Shaping a minibinder against a DUF3024 domain-containing protein

The target, a DUF3024 domain-containing protein from Chloroflexota, is represented by this sequence: MNPTEYLIVIKTTIVANPIIASHQITRQRSSDYDAYIRVIASFIDNSRLEIMEYARITVEDDMELTRYSYHWMDSDNNLLIRWDNAEHYPDLPNFPYHLHDGDEKNVVPGEPMNISRVLDLIAERLEK

The starting design is a 64-residue minibinder with three helices: MARSYRPFSRAFRRLIALTASRFLKRHSGRAKSRRTRIKLALFQAALDGDDERFYRILDRYFAA

Structure prediction before any mutation:
């Protein structure tokens, strides 16, 4: 998979997702070796997700998601959850993967994330 | 930049085809909205292996 194909997978995932009511790509770039995209997705409950992904091609000609931020907020822009891998918390278990749960200062260990996994977690929350 | 068209890799075709199949199953009823019809055309192009039509529809769907 190349960087251009990676961006198409992200866009296709957005188009196919049933809880996304609308979206806007605010930035996208690709080269022969990396890809960057920012998207704002609005959900059927009027919550929003700001998506940022930076991915690089590997020596195996595959794509590695190296930096991401998935910032989920309610209709008043209050933080619900942000999943990211910014290298700010080296002492947390499972560094650099973490999330901010309900409050920017409430940082807990996380797992590696991608857009499909985040959208599945949000969909589960919206079913209740 | 001008749209660069390249043949899809085998792995990429497989991923897009799976996504298209799931979408078409979910929307097996008659879709009337313009937006839904564009999505159906996009995913049918993916299943048809028509890379050029897929790129064209996708770019138009995301164009400002």

The target site centers on a largely nonpolar helical surface formed by Ile8, Val9, Thr12, Val15 and Ala16, bordered by charged Glu5 and Lys11. Met1 and Pro18 in loops and Ile25 and Gln28 in strands complete it. All structures and binding effects here are computed, and none comes from an experiment. The starting design, which cannot be placed reliably on the target, is the first running best.

What happens on changing the binder's phenylalanine 12 to histidine, in the first helix? The substitution is predicted to be harmful. Histidine offers a smaller, more polar ring, but neither version has a dependable placement, so no particular contact can be blamed.

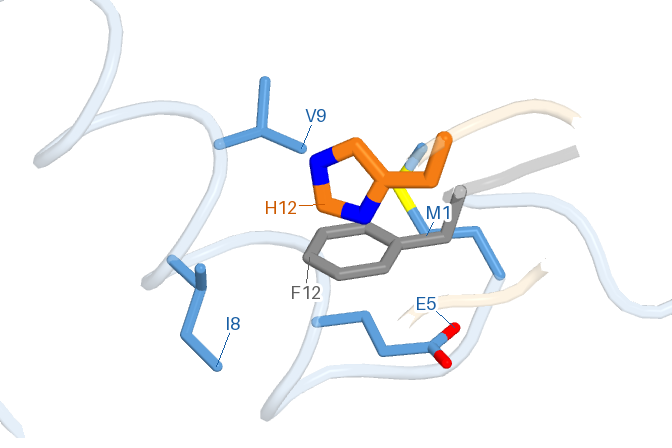
Phenylalanine 12 (gray) to histidine (orange), with target Met1, Glu5, Ile8 and Val9 in blue. These views use one predicted model apiece and draw its polar contacts as dashes; only those that persist from model to model count as bonds in the text.

How does phenylalanine 43 to threonine fare in the second helix? It brings a predicted loss, and the binder's position remains uncertain. Threonine has less nonpolar surface and suits helices less well, either of which could matter.

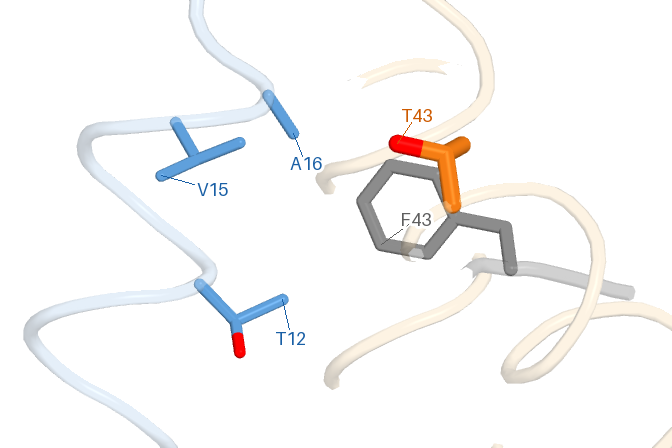
Phenylalanine 43 to threonine, with target Thr12, Val15 and Ala16.

Does arginine 26 to lysine, in the first helix, make a difference? It is predicted to be harmless, with no real gain. Lysine preserves the positive charge and makes no consistent contact with the target. The running best keeps Arg26.

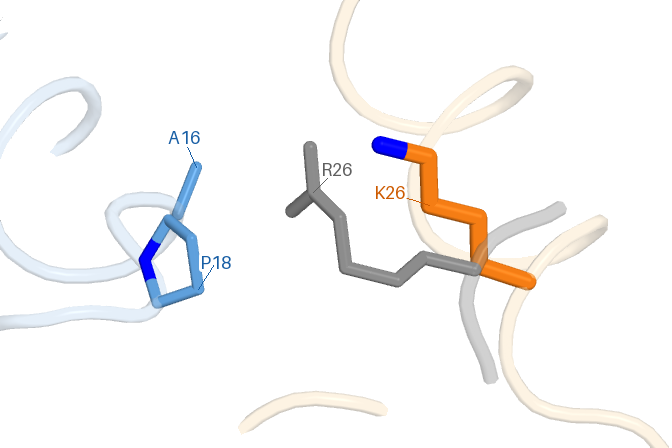
Arginine 26 to lysine, with target Ala16 and Pro18.

What about isoleucine 16 to tyrosine, also in the first helix? This candidate shows a predicted loss. A bulky ring with a hydroxyl may fit poorly in place of a compact hydrocarbon, though there is no trustworthy arrangement to check this against.

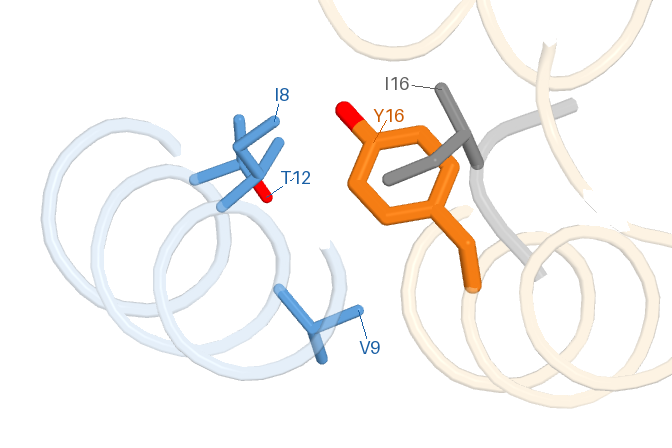
Isoleucine 16 to tyrosine, with target Ile8, Val9 and Thr12.

What follows from changing arginine 26 to glutamine? The substitution is predicted to be harmless, leaving the running best unchanged. The charge here seems to matter little while the binder has no settled position.

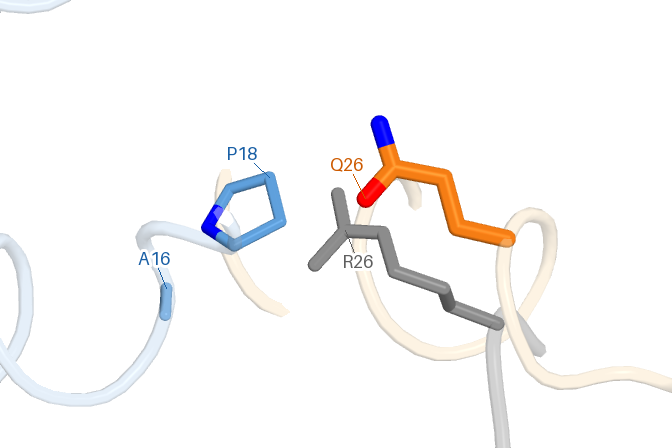
Arginine 26 to glutamine, with target Ala16 and Pro18.

How does the first helix take phenylalanine 12 to lysine? A predicted loss results. A flexible, charged chain replaces a flat nonpolar ring, and the complex stays too uncertain to assign contacts.

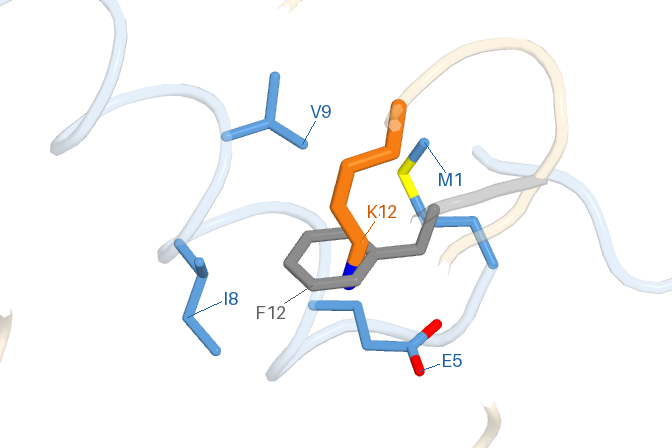
Phenylalanine 12 to lysine, with target Met1, Glu5, Ile8 and Val9.

And the opposite charge, phenylalanine 12 to glutamate? This too is predicted to be harmful, again without a reliable placement. Since histidine, lysine and glutamate all lose, the position probably needs nonpolar character.

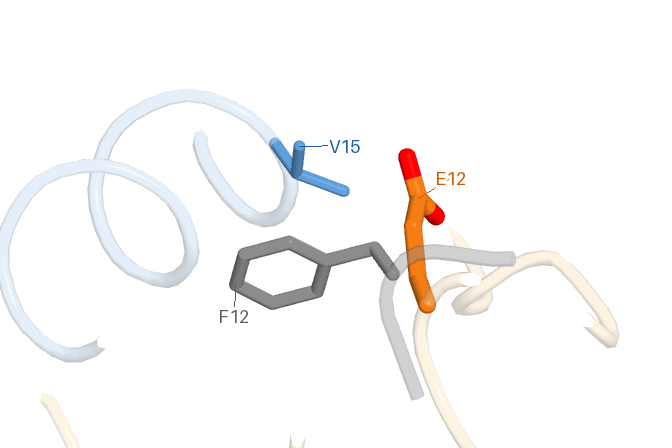
Phenylalanine 12 to glutamate, with target Val15 and the old binder overlaid on the new pose.

What does phenylalanine 23 to isoleucine do, further along the first helix? It gives a predicted loss. No dependable contacts explain it, but both residues are hydrophobic, which suggests that size or shape counts here.

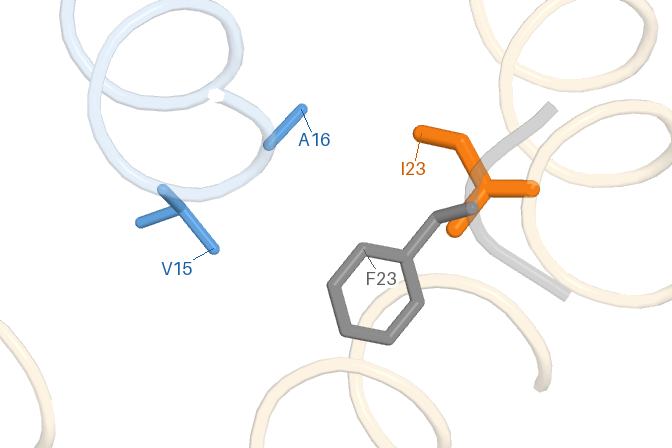
Phenylalanine 23 to isoleucine, with target Val15 and Ala16.

How does lysine 39 to arginine, in the second helix, compare with the running best? It is predicted to be harmful. Arginine carries the same charge on a broader tip, and with neither version placed securely, the cause is unresolved.

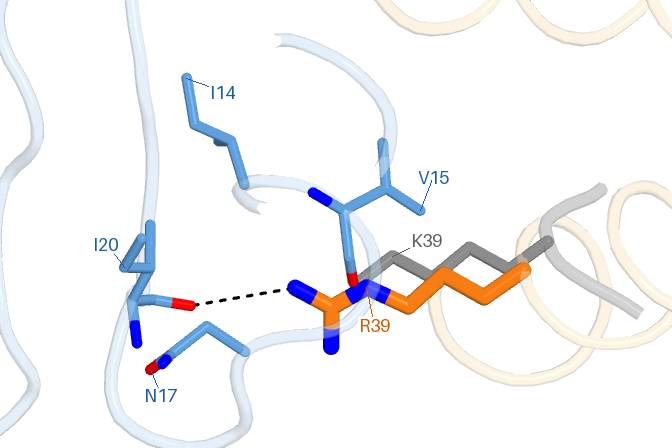
Lysine 39 to arginine, with target Ile14, Val15, Asn17 and Ile20.

What comes of serine 9 to phenylalanine, in the loop before the first helix? The result is a predicted loss. The binder still has no clear position, and a large ring may be a poor replacement for a small hydrogen-bonding group.

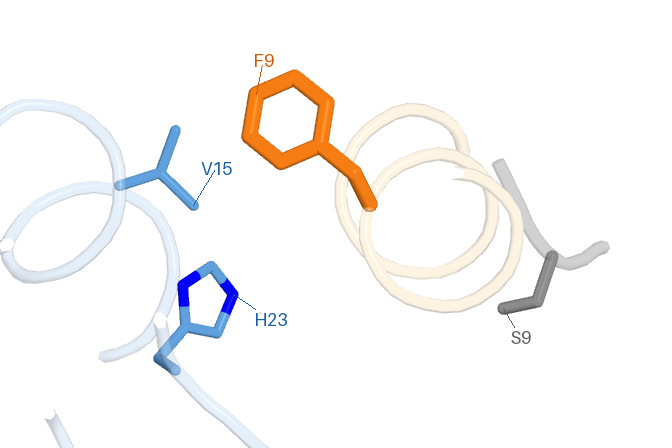
Serine 9 to phenylalanine, with target Val15 and His23 and the old binder overlaid on the new pose.

What is the effect of leucine 42 to valine, in the second helix? It is predicted to be harmful. Valine's shorter reach or weaker preference for helices could be responsible, but the placement is too doubtful to say.

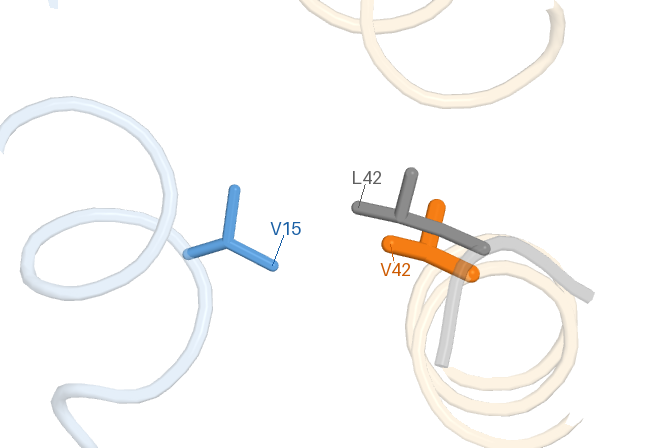
Leucine 42 to valine, with target Val15.

How does leucine 15 to isoleucine fare in the first helix? It produces a large predicted gain and becomes the running best. The previously unsettled binder now takes a definite position, with its Ile15 resting against target Met1 and Val9. Isoleucine has the same atoms as leucine but branches nearer the backbone, a shape that may fit these nonpolar neighbors better or adjust the binder's own packing. The local contacts alone hardly account for so large an effect.

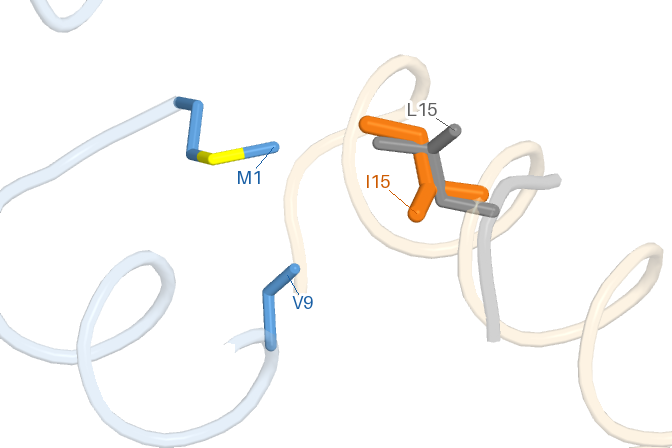
Leucine 15 to isoleucine, with target Met1 and Val9.

With binder Ile15 carried forward, what does glutamine 44 to aspartate do in the second helix? It causes a large predicted loss. Neither residue touches the target consistently, yet binder Phe54 loses its contact with target Thr12. The effect is presumably indirect: aspartate is a poor helix former, and its short, charged side chain may disturb how the helices sit together.

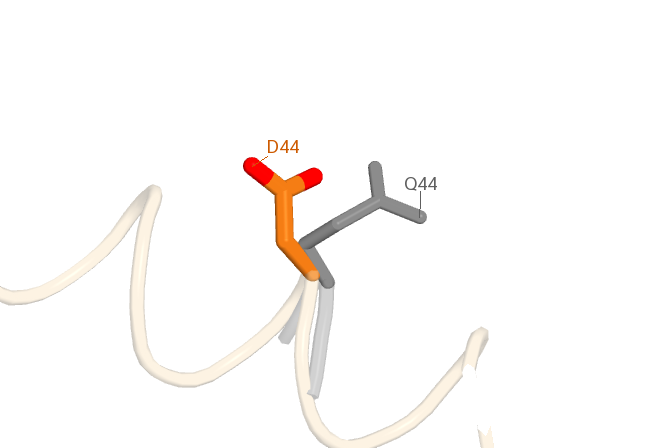
Glutamine 44 to aspartate, with no target residue near enough to be drawn.

What about leucine 42 to tyrosine, in the same helix? This is predicted to be helpful, and Tyr42 joins Ile15 in the running best. Binder Leu42 lies against target Val15, whereas Tyr42 both presses on target Thr12 and hydrogen-bonds to it. Threonine presents a methyl and a hydroxyl, so a ring with a polar tip plausibly suits it, offering reach and bonding that the earlier valine lacks.

The surrounding interface shifts too. Binder Leu58 gains contact with target Lys11, and the backbone of binder Phe62 hydrogen-bonds to target His23. Meanwhile, binder Phe54 leaves target Thr12, and binder Tyr61 leaves target Val15 and His23.

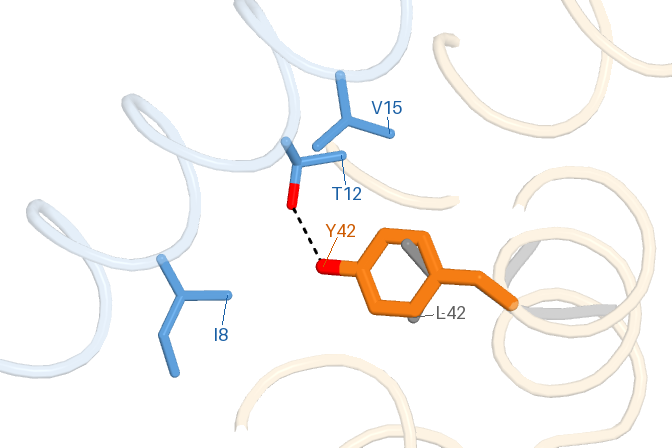
Leucine 42 to tyrosine, with target Ile8, Thr12 and Val15.

How does the loop respond to serine 9 to aspartate? The predicted loss is large. Binder Ser9 hydrogen-bonds to target Glu5 through both backbone and side chain. Asp9 instead touches target Met1 and bonds to its backbone, while bringing a negative charge close to that of Glu5. Lost bonds and repulsion are the likely causes. Elsewhere, binder Phe12 reaches target Met1 and binder Arg26 bonds to the backbone of target Ala16, but the recently gained contacts with target Lys11 and His23 disappear.

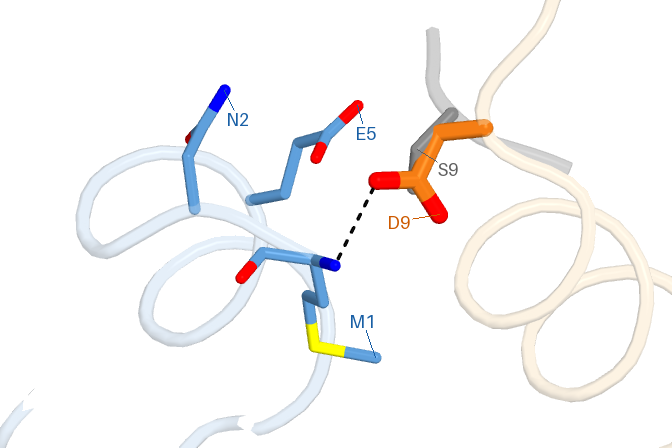
Serine 9 to aspartate, with target Met1, Asn2 and Glu5.

What happens with phenylalanine 54 to methionine, in the third helix? It is predicted to be very harmful. Binder Phe54 sits against target Ile8, while Met54 makes no lasting contact with the target. Binder Tyr55 also loses Ile8, although binder Phe8 picks it up, and binder Leu58 and Phe62 lose their links to target Lys11 and His23, respectively. The rigid ring may brace this helix in a way that a flexible chain cannot.

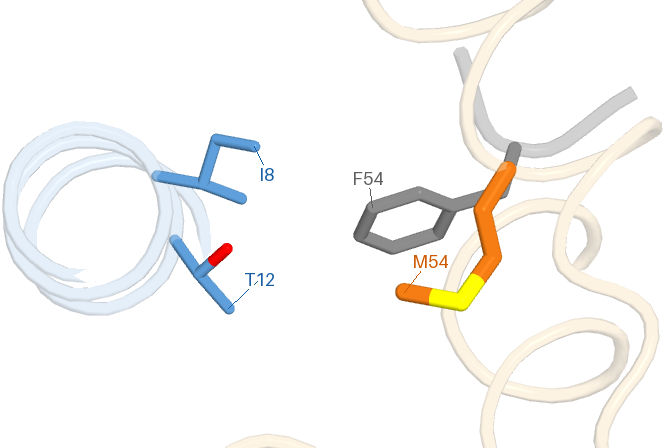
Phenylalanine 54 to methionine, with target Ile8 and Thr12.

And phenylalanine 23 to methionine, in the first helix? This also gives a large predicted loss. Both side chains lie against target Ala16, so the contacts do not explain it. Together with the isoleucine candidate, it suggests that a broad aromatic face covers the small alanine, or supports the binder's fold, better than other hydrophobic shapes.

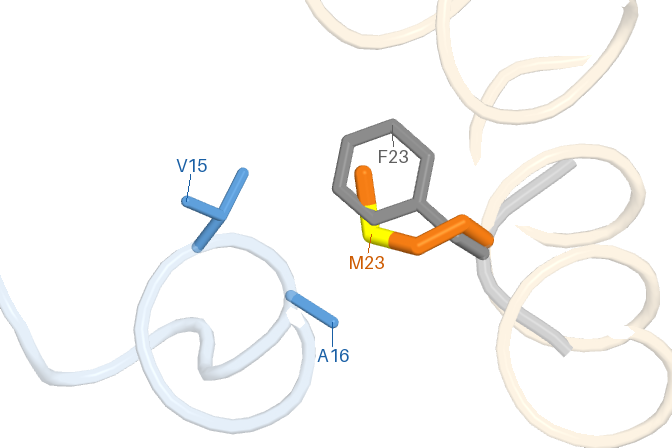
Phenylalanine 23 to methionine, with target Val15 and Ala16.

What does leucine 58 to phenylalanine do in the third helix? It yields a predicted gain and is carried into the running best. Old and new side chains both touch target Ile8 and Lys11, but the ring may fill the space beside their hydrocarbon portions more fully. Binder Arg26 now hydrogen-bonds to the backbone of target Ala16, and the backbone of binder Ala63 bonds to target Lys11, while binder Phe62 loses its bond to target His23. Some of the benefit may come from this readjustment.

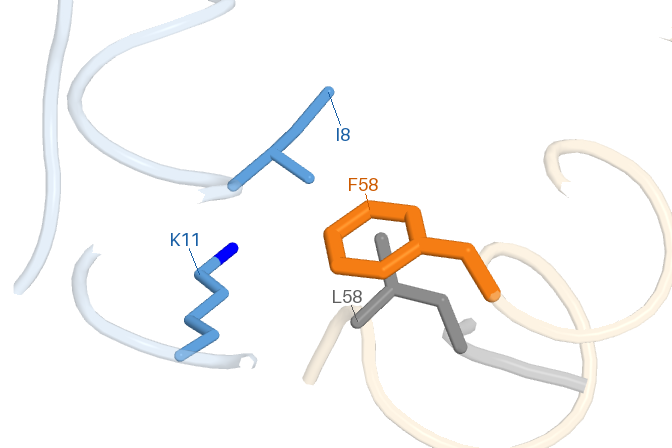
Leucine 58 to phenylalanine, with target Ile8 and Lys11.

How does serine 9 to leucine fare in the loop? It is predicted to be very harmful. Leucine cannot reproduce the serine hydroxyl's bond to target Glu5, and the binder no longer has a reliable placement. With phenylalanine and aspartate also losing, this position appears to need a small, uncharged hydrogen-bond donor.

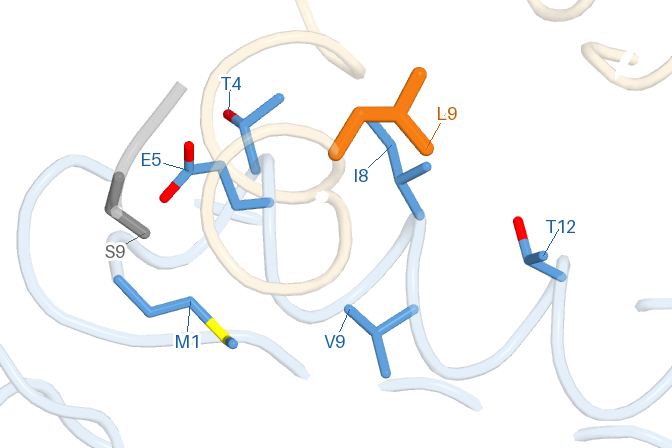
Serine 9 to leucine, overlaid on the earlier design's pose, with target Met1, Thr4, Glu5, Ile8, Val9 and Thr12.

The overall best combines leucine 15 to isoleucine, leucine 42 to tyrosine and leucine 58 to phenylalanine. It shows a large predicted gain over the start and a confidently modelled interface.

Its sequence is: MARSYRPFSRAFRRIIALTASRFLKRHSGRAKSRRTRIKLAYFQAALDGDDERFYRIFDRYFAA

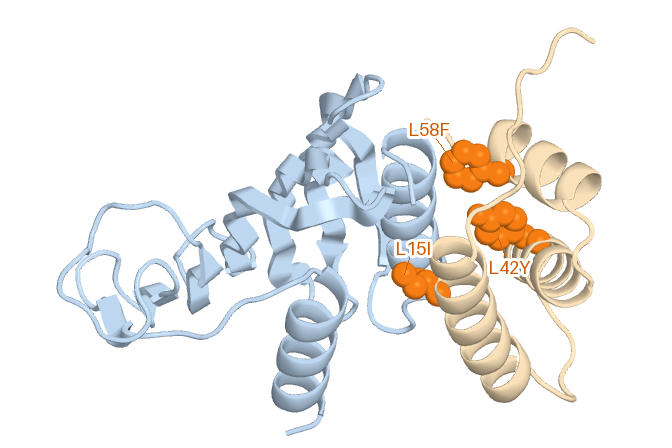
The final complex, with the target pale blue, the binder pale orange and the substituted side chains Ile15, Tyr42 and Phe58 as orange spheres.

For this target, the predictions favor a closely fitted hydrophobic face, rich in aromatic rings, along the target helix. From the binder's first helix, Phe12 covers target Glu5, Ile8 and Val9, the branched Ile15 and Ile16 meet target Val9, and Phe23 covers target Ala16. From the second, Phe43 spans target Thr12, Val15 and Ala16. From the third, Phe54 and Phe58 share target Ile8, and Phe62 meets target Val15.

They also favor well-placed hydrogen bonds, particularly from a small, neutral binder Ser9 to target Glu5 and from binder Tyr42 to target Thr12. Binder Lys39 and Arg26 bond to the target backbone at Val15 and Ala16, respectively, and the backbone of binder Ala63 reaches target Lys11 and Gln28. Position 26 tolerates lysine or glutamine in the starting design, but neither is tested in the final interface.

On the binder, the predictions argue against polar replacements for Phe12 or Phe43, nonaromatic ones for Phe23 or Phe54, and bulk or negative charge at position 9. They also disfavor tyrosine at 16, arginine at 39, valine at 42 and aspartate at 44. Shape appears to matter alongside hydrophobicity, since even exchanges between nonpolar side chains bring large predicted gains or losses.